A phenylalanine on a helix of the gammaproteobacterial DNA polymerase III subunit alpha sits at the heart of this binding site, with a tyrosine and a second phenylalanine close by. Our binder is a 121-residue nanobody that gathers its CDR loops around this aromatic patch.

Target sequence: MSTEDYLVKRAKEGLEERLAFLFPDEEERVKRRPEYDERLETELQVINQMGFPGYFLIVMEFIQWSKDNGVPVGPGRGSGAGSLVAYALKITGPRSAGI

Starting nanobody: DVQLQESGGGSVQAGGSLTLSCTASGLINDFMAMGWYRQAPGKERELIATILTSRFIKYKDSVQGRFIITRDNTGDNTKSTVTLQMNRLKPEDTAVYYCNTFDLLSFRDTWGQGTRVTVSS

Here is the predicted structure of the unmutated complex.
């Protein structure tokens, strides 16, 4: 599996988790999903075209390792509204979804 | 937001070299990519080289091995300068070269005014 395909896989998995958090009601989640899927796909295409899927994955893994070992992670990378991919990968916190 | 200052460019014979420079000033973060796109008359703008860190660089295939992008950030993260060394230039490299910043976390970009490069036979 290529680095690009792996980023897509992990981002889609992460988005599923984030949508369940953002929209606990199944009917609303189903209604809102297409707009999130479209935005995620658009962002993934840009990241992959620019050649930086590996960077996102390294940062994702570093943050996960830090959380698993009780190491504080800084205030957040782009902690305002921003990239849905970064939100899906847990690089940015829940408020980054801008919803 | 960031402000861009471009320099370099000009005219050179085929086989020659030129150096482009671009400095971004403002709040620089770890996800801010910098690089160059180019556009020849009647063609679409195309990515030439982009750099995030020295270990995350992408080149267009046709310039790989001829162009070298490097990046130097100030220690206080208020300026970032990228340099594009263009070697073994070909007439096909003739274009306007645009410096670009792209914040991968906000999906916002900033474009330079463009720097003309002309390579004559």

That central residue is the target's Phe52, and the nanobody meets it with Ala33, Thr50, Leu52, Phe56 and Leu104. Numbering runs sequentially along each chain rather than following an antibody scheme. Every structure and outcome here comes from prediction, and none from a lab measurement. Edits are always to the nanobody, and each variant is compared with the baseline, the best design so far.

## Variant 1: CDR2 and CDR3 together

Phe56→Leu/Lys58→Phe/Leu104→His ranks far lower than the start. Originally, the binder's Phe56 and Leu104 both lean on the target's Phe52, while Lys58 hydrogen-bonds to the backbone of the target's Gln49. The edits shrink one greasy side chain, make another polar and remove that donor. No reliable pose emerges, and the blame can't be divided.

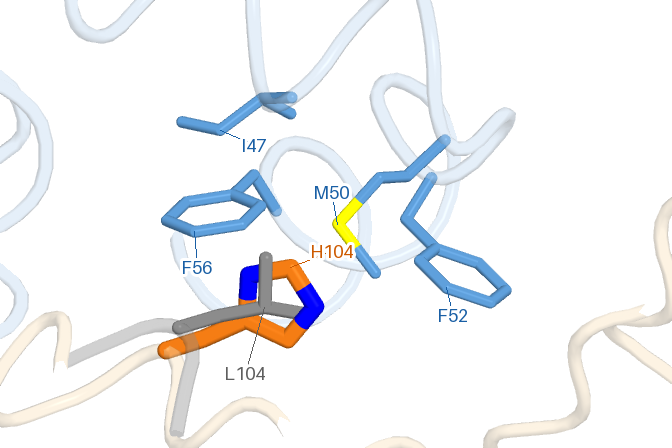
Leu104→His, overlaid on the earlier pose near the target's Ile47, Met50, Phe52 and Phe56, with the old side chain gray, the new one orange and the target blue. The close-ups each come from a single predicted structure, whose polar contacts are dashed; the text goes by what most predictions agree on, which may be fewer bonds.

## Variant 2: neighbors in CDR1

Predicted affinity is much lower with Asp30→Val/Phe31→Ala, and the model can't place the nanobody with confidence. In the baseline, Asp30 makes a backbone hydrogen bond to the target's Tyr55, and Phe31 nestles among the target's Tyr55, Phe56, Val59 and Ile91. Alanine is probably too small for that hollow, though valine may share the fault.

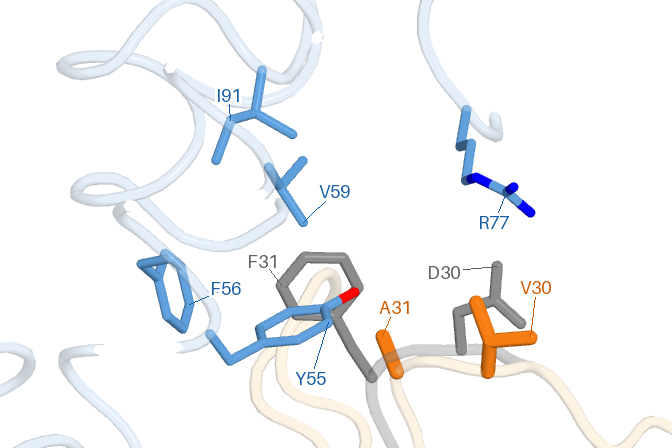
Phe31→Ala and Asp30→Val beside the target's Tyr55, Phe56, Val59 and Ile91.

## Variant 3: leucine at 56

On its own, Phe56→Leu ranks lower. The binder's ring spans the target's Phe52, Gly54, Tyr55 and Ile58, whereas leucine keeps only the aromatic partners. Glycine leaves the helix backbone exposed, and a flat ring likely covers it better.

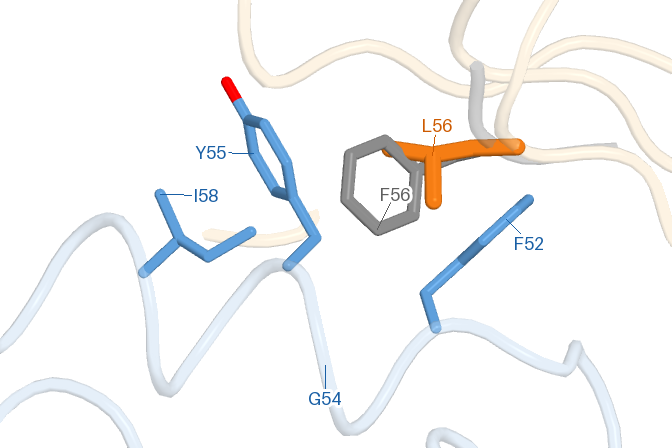
Phe56→Leu with the target's Phe52, Gly54, Tyr55 and Ile58.

## Variant 4: histidine at 29

With Asn29→His, predicted affinity is higher, and this becomes the baseline. Neither side chain touches the target consistently, so direct contacts don't explain the gain. An effect on the shape of CDR1 is possible.

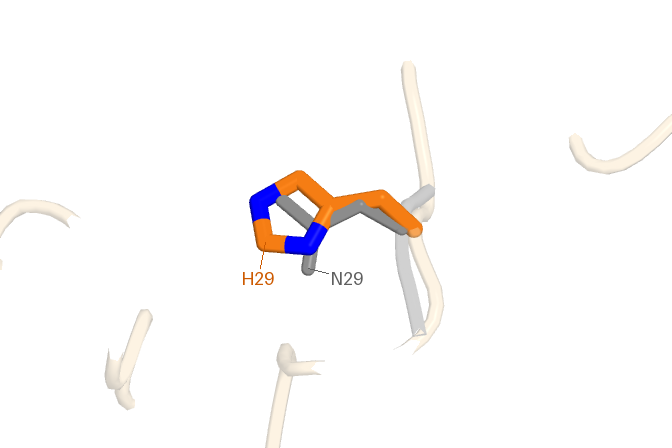
Asn29→His, with no target residue near enough to draw.

## Variant 5: alanine at 52

Leu52→Ala ranks far lower. Alanine still touches the target's Phe52 and Tyr55, as leucine does, but its surroundings shift. The binder's Thr53 and Leu104 pick up Tyr55, while Phe31 loses the target's Phe56 and Ile91, and Phe102 loses the target's Val46. Leucine may act as a spacer that keeps the other loops seated.

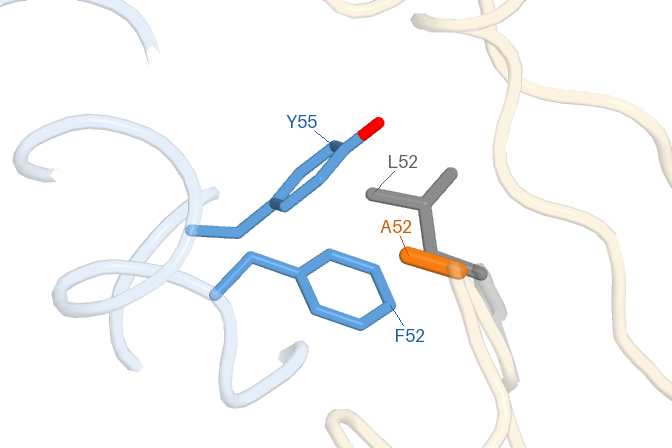
Leu52→Ala against the target's Phe52 and Tyr55.

## Variant 6: the CDR3 rings

Phe102→Lys/Phe107→Met leaves predicted affinity about level, so the baseline stays. Lysine keeps the ring's contacts with the target's Val46 and Met50, presumably through its hydrocarbon stem. Methionine holds the target's Glu43 and Val46 but gives up Ile47 and Ser83. The binder's Thr50 and Lys58 also lose hydrogen bonds to the target backbone. Even so, this patch seems not to need aromatic partners.

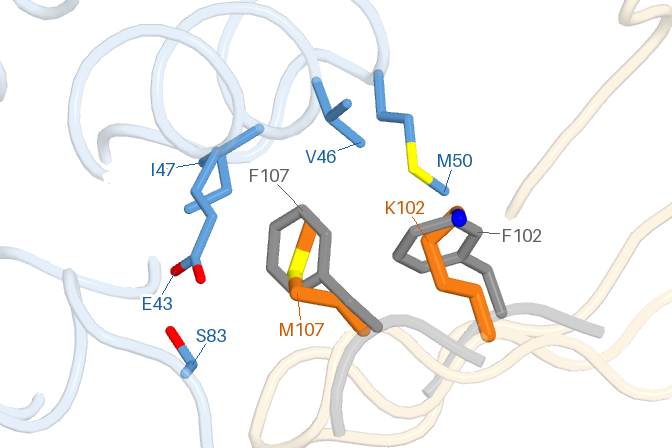
Phe107→Met and Phe102→Lys along the target's Glu43, Val46, Ile47, Met50 and Ser83.

## Variant 7: positions 52, 53 and 107

For Leu52→Phe/Thr53→Ala/Phe107→Ser, the ranking is far lower and the pose uncertain. Thr53 only grazes the target's Tyr55 in the baseline, so the likelier culprits are extra bulk beside the target's Phe52 and a serine too short to cover its Val46 and Ile47.

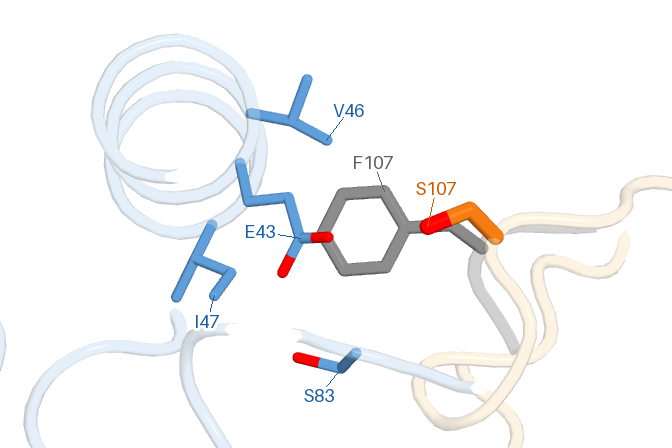
Phe107→Ser, overlaid on the earlier pose near the target's Glu43, Val46, Ile47 and Ser83.

## Variant 8: tryptophan and arginine in CDR1

Phe31→Trp/Met32→Arg ranks higher and takes over as the baseline. Tryptophan meets the same target residues as phenylalanine (Tyr55, Phe56, Val59 and Ile91), so the hollow appears to accept a larger ring. Position 32 has no lasting target contact before or after, while the binder's Lys58 gains a hydrogen bond to the backbone of the target's Asn48. Either edit could be responsible.

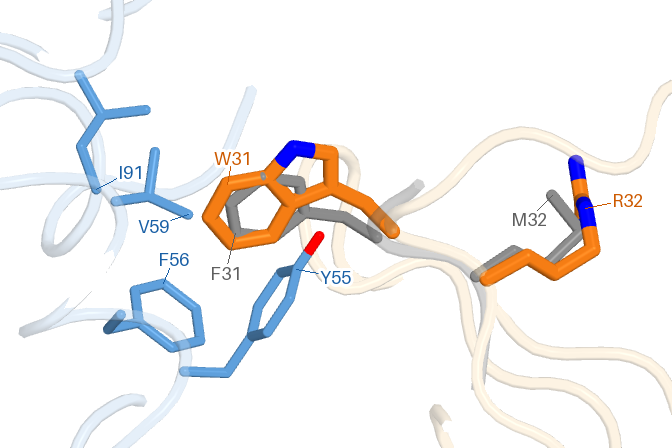
Phe31→Trp and Met32→Arg, shown with the target's Tyr55, Phe56, Val59 and Ile91.

## Variant 9: positions 31, 102 and 107

Predicted affinity is higher with Trp31→Phe/Phe102→Met/Phe107→Met, and all three edits are carried forward. Phe31 keeps tryptophan's partners. Met102 lies on the target's Val46 and Met50, and Met107 on its Glu43, Val46, Ile47 and Ser83, just as the rings did. Lys58 loses its bond to the target's Asn48. Flexible methionines may mold better to the helix, but the contacts don't account for the gain or single out an edit.

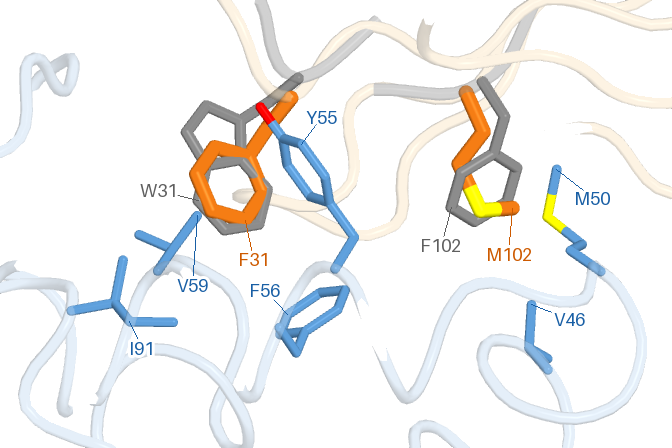
Trp31→Phe and Phe102→Met with the target's Val46, Met50, Tyr55, Phe56, Val59 and Ile91.

## Variant 10: tyrosines in CDR1

Asp30→Tyr/Phe31→Tyr/Ile51→Val falls far lower in the ranking. Position 30 loses its backbone hydrogen bond and merely brushes the target's Tyr55. Tyr31 keeps Tyr55 but no longer reaches the target's Phe56, Val59 or Ile91, while position 51 stays marginal. Burying a hydroxyl in that oily hollow may be costly, although no variant tests this alone.

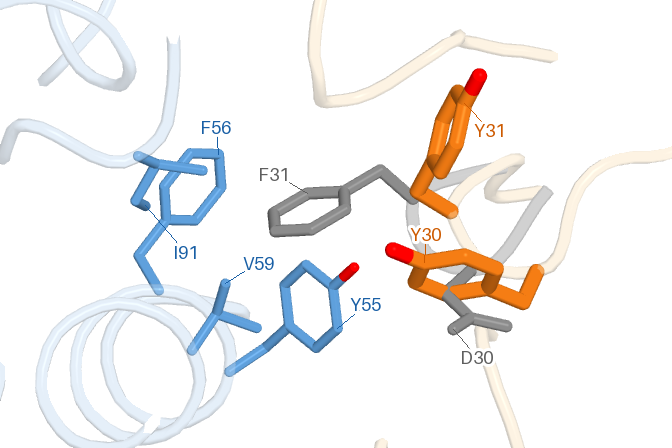
Phe31→Tyr and Asp30→Tyr near the target's Tyr55, Phe56, Val59 and Ile91.

## Variant 11: tyrosine at 32

Arg32→Tyr gives a much lower predicted affinity. Neither residue holds a contact with the target, yet the neighbors suffer: Asp30 loses its bond to the target's Tyr55, and Phe31 slips off the target's Phe56 and Ile91. A new contact between Leu105 and the target's Pro75 doesn't compensate. Position 32 probably helps set up CDR1, a job that flexible methionine or arginine may do better than a ring.

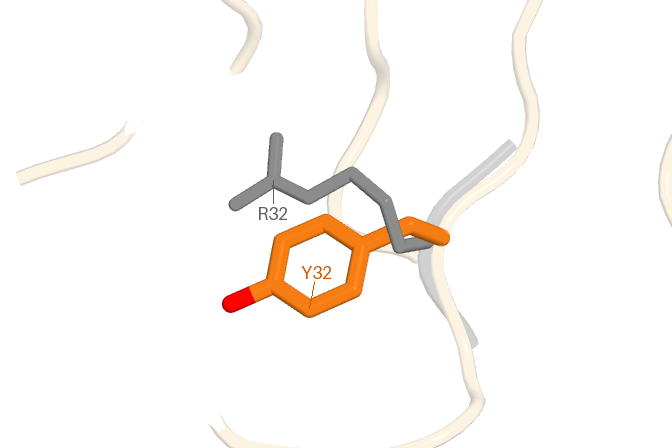
Arg32→Tyr, with no target residue within drawing range.

## Variant 12: histidine at 58

A far lower ranking follows Lys58→His, with no dependable pose. In the baseline, lysine rests on the target's Gly51 and donates a hydrogen bond to the backbone of its Gln49. Histidine is shorter and mostly neutral, so it plausibly can't serve that carbonyl as well.

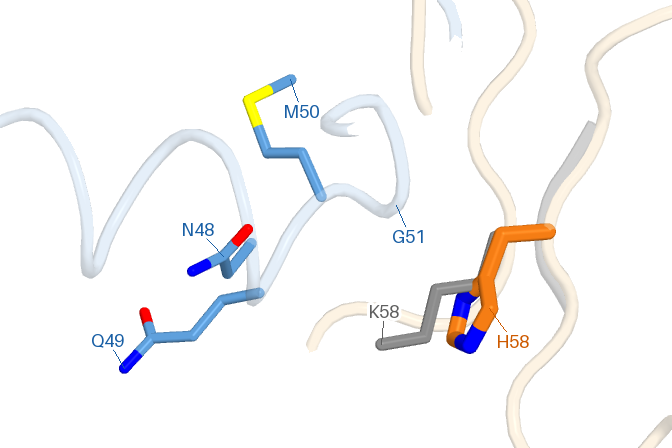
Lys58→His, overlaid on the earlier pose beside the target's Asn48, Gln49, Met50 and Gly51.

## Variant 13: positions 52, 56 and 100

Leu52→Ile/Phe56→Asn/Asn100→Asp ranks far lower, and the docking is unresolved. The edits change the branching next to the target's Phe52, swap the ring over its Gly54 and Ile58 for a small amide, and add a charge near its Met50. Any of these could hurt.

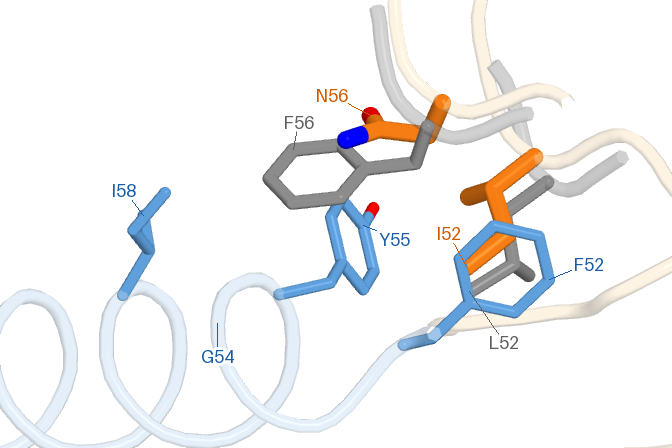
Phe56→Asn and Leu52→Ile with the target's Phe52, Gly54, Tyr55 and Ile58.

## Variant 14: phenylalanine at 52

Tested alone, Leu52→Phe makes predicted affinity much lower and leaves no trustworthy pose. The space against the target's Phe52 and Tyr55 seems to fit leucine but not a rigid ring. This edit could be enough to explain variant 7.

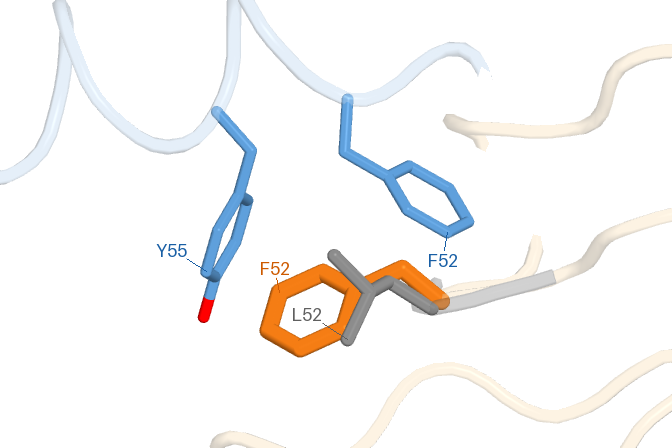
Leu52→Phe, overlaid on the earlier pose against the target's Phe52 and Tyr55.

## Variant 15: positions 56 and 104

Phe56→Trp/Leu104→Asp also ranks far lower, without a settled pose. Aspartate puts a charge where leucine touched the target's Phe52 and Phe56, which is usually expensive. Tryptophan may also crowd the surface around the target's Gly54, and the two effects can't be separated.

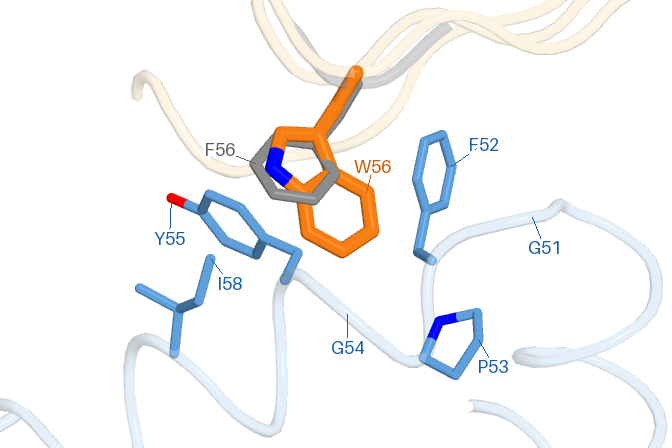
Phe56→Trp, overlaid on the earlier pose near the target's Phe52, Gly54, Tyr55 and Ile58.

## Variant 16: arginine at 52

With Leu52→Arg, predicted affinity drops much lower. Arginine still touches the target's Phe52 and Tyr55, and Lys58 regains its bond to the target's Asn48. However, Asp30 loses its hydrogen bond, Phe31 leaves the target's Ile91, and Thr50 leaves the target's Phe52. As with alanine, a misfit here appears to unsettle other contacts.

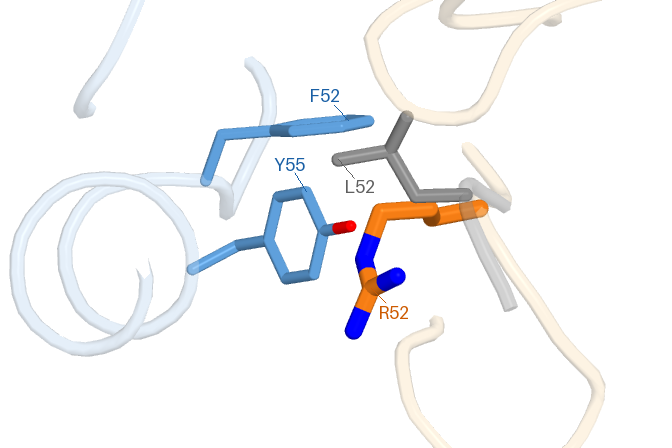
Leu52→Arg next to the target's Phe52 and Tyr55.

## Variant 17: positions 51, 104 and 106

Ile51→Phe/Leu104→Phe/Ser106→Asp ranks lower. Phe104 adds the target's Ile47 and Met50 to leucine's partners, and Thr53 and Leu105 gain the target's Tyr55 and Arg77, respectively. Positions 51 and 106 contribute little contact. Meanwhile, Ala33 parts from the target's Phe52, and Thr50 and Lys58 lose their hydrogen bonds to the target backbone. The extra packing may come at the expense of those bonds.

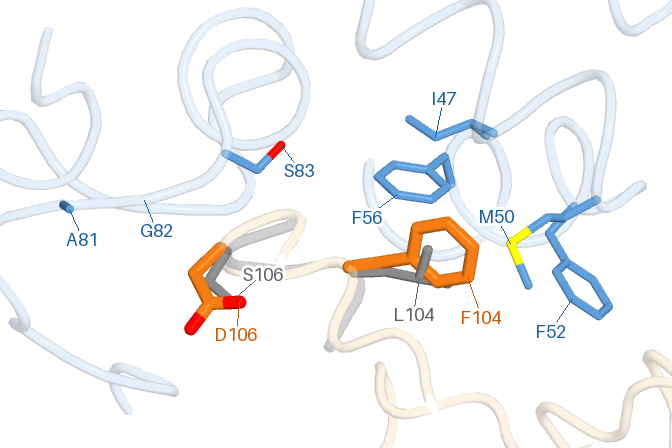
Leu104→Phe and Ser106→Asp with the target's Ile47, Met50, Phe52, Phe56, Gly82 and Ser83.

## Variant 18: positions 52 and 105

Predicted affinity for Leu52→Phe/Leu105→Tyr is far lower, and the nanobody docks differently. Tyr105 keeps the backbone-to-backbone bond with the target's Ser83, rests on its Arg77 and Thr92, and hydrogen-bonds to the Arg77 backbone. The binder's new Phe52 moves off the central aromatics to the target's Ile58, Val59 and Phe62. Since that edit already fares badly alone, tyrosine's own effect remains unclear.

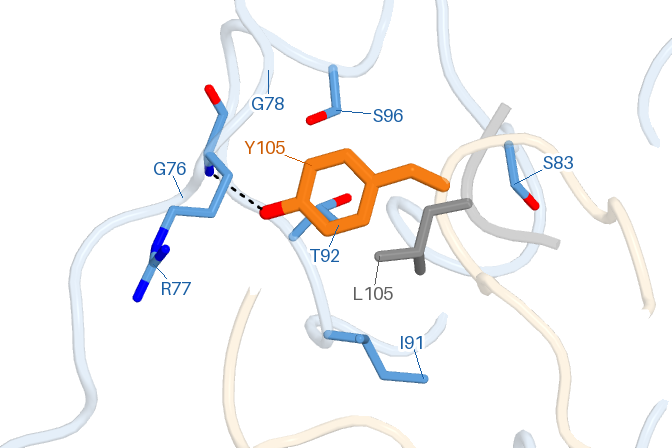
Leu105→Tyr among the target's Arg77, Ser83, Ile91 and Thr92.

## Variant 19: glutamine at 50

Thr50→Gln ranks far lower. Both side chains touch the target's Met50 and Phe52, but only threonine hydrogen-bonds to the Met50 backbone. Glutamine's polar group probably sits too far out to replace the hydroxyl, and a new contact between Leu104 and the target's Met50 doesn't make up for it.

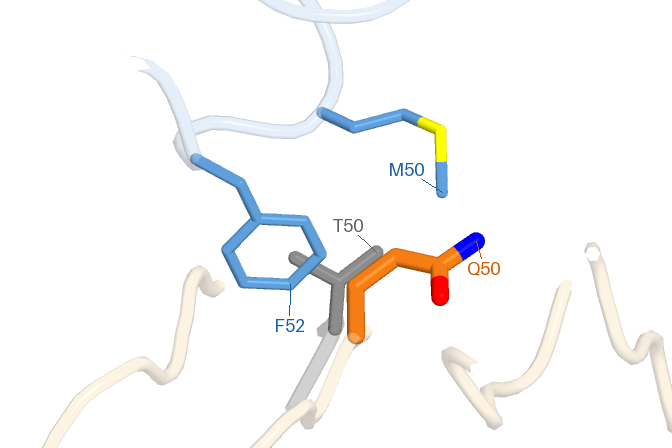
Thr50→Gln beside the target's Met50 and Phe52.

## What the predictions favor

The best design is variant 9, which carries Asn29→His/Met32→Arg/Phe102→Met/Phe107→Met relative to the start. It ranks far higher than the starting nanobody, with a confidently modelled interface.

Final nanobody: DVQLQESGGGSVQAGGSLTLSCTASGLIHDFRAMGWYRQAPGKERELIATILTSRFIKYKDSVQGRFIITRDNTGDNTKSTVTLQMNRLKPEDTAVYYCNTMDLLSMRDTWGQGTRVTVSS

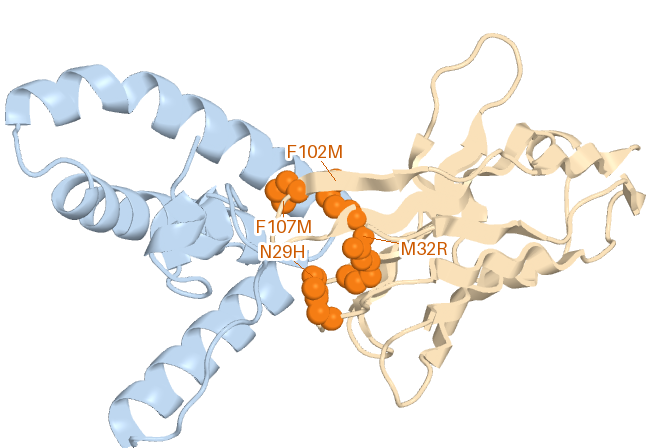
The final complex, with the target pale blue, the binder pale orange and the side chains that differ from the start as orange spheres.

The predictions favor a close hydrophobic fit around the target's Phe52, Tyr55 and Phe56. On the binder, that means leucine at 52, phenylalanine at 56, phenylalanine or tryptophan at 31, and probably leucine at 104. The helix face bearing the target's Val46, Ile47 and Met50 is more forgiving, and the best design covers it with methionines at binder positions 102 and 107.

The polar contacts rely on backbone atoms. The binder's Thr50 and Lys58 bond to the target's main chain at Met50 and Gln49, while the backbones of Asp30 and Leu105 engage the target's Tyr55 and Ser83. His29 and Arg32 belong to the best design without any steady contact of their own.

The clearest things to avoid on the binder are alanine, phenylalanine or arginine at 52, leucine at 56, glutamine at 50, histidine at 58 and tyrosine at 32. Small or hydroxyl-bearing residues at 31 and polar ones at 104 also look unfavorable in the predictions, though they appear only alongside other edits.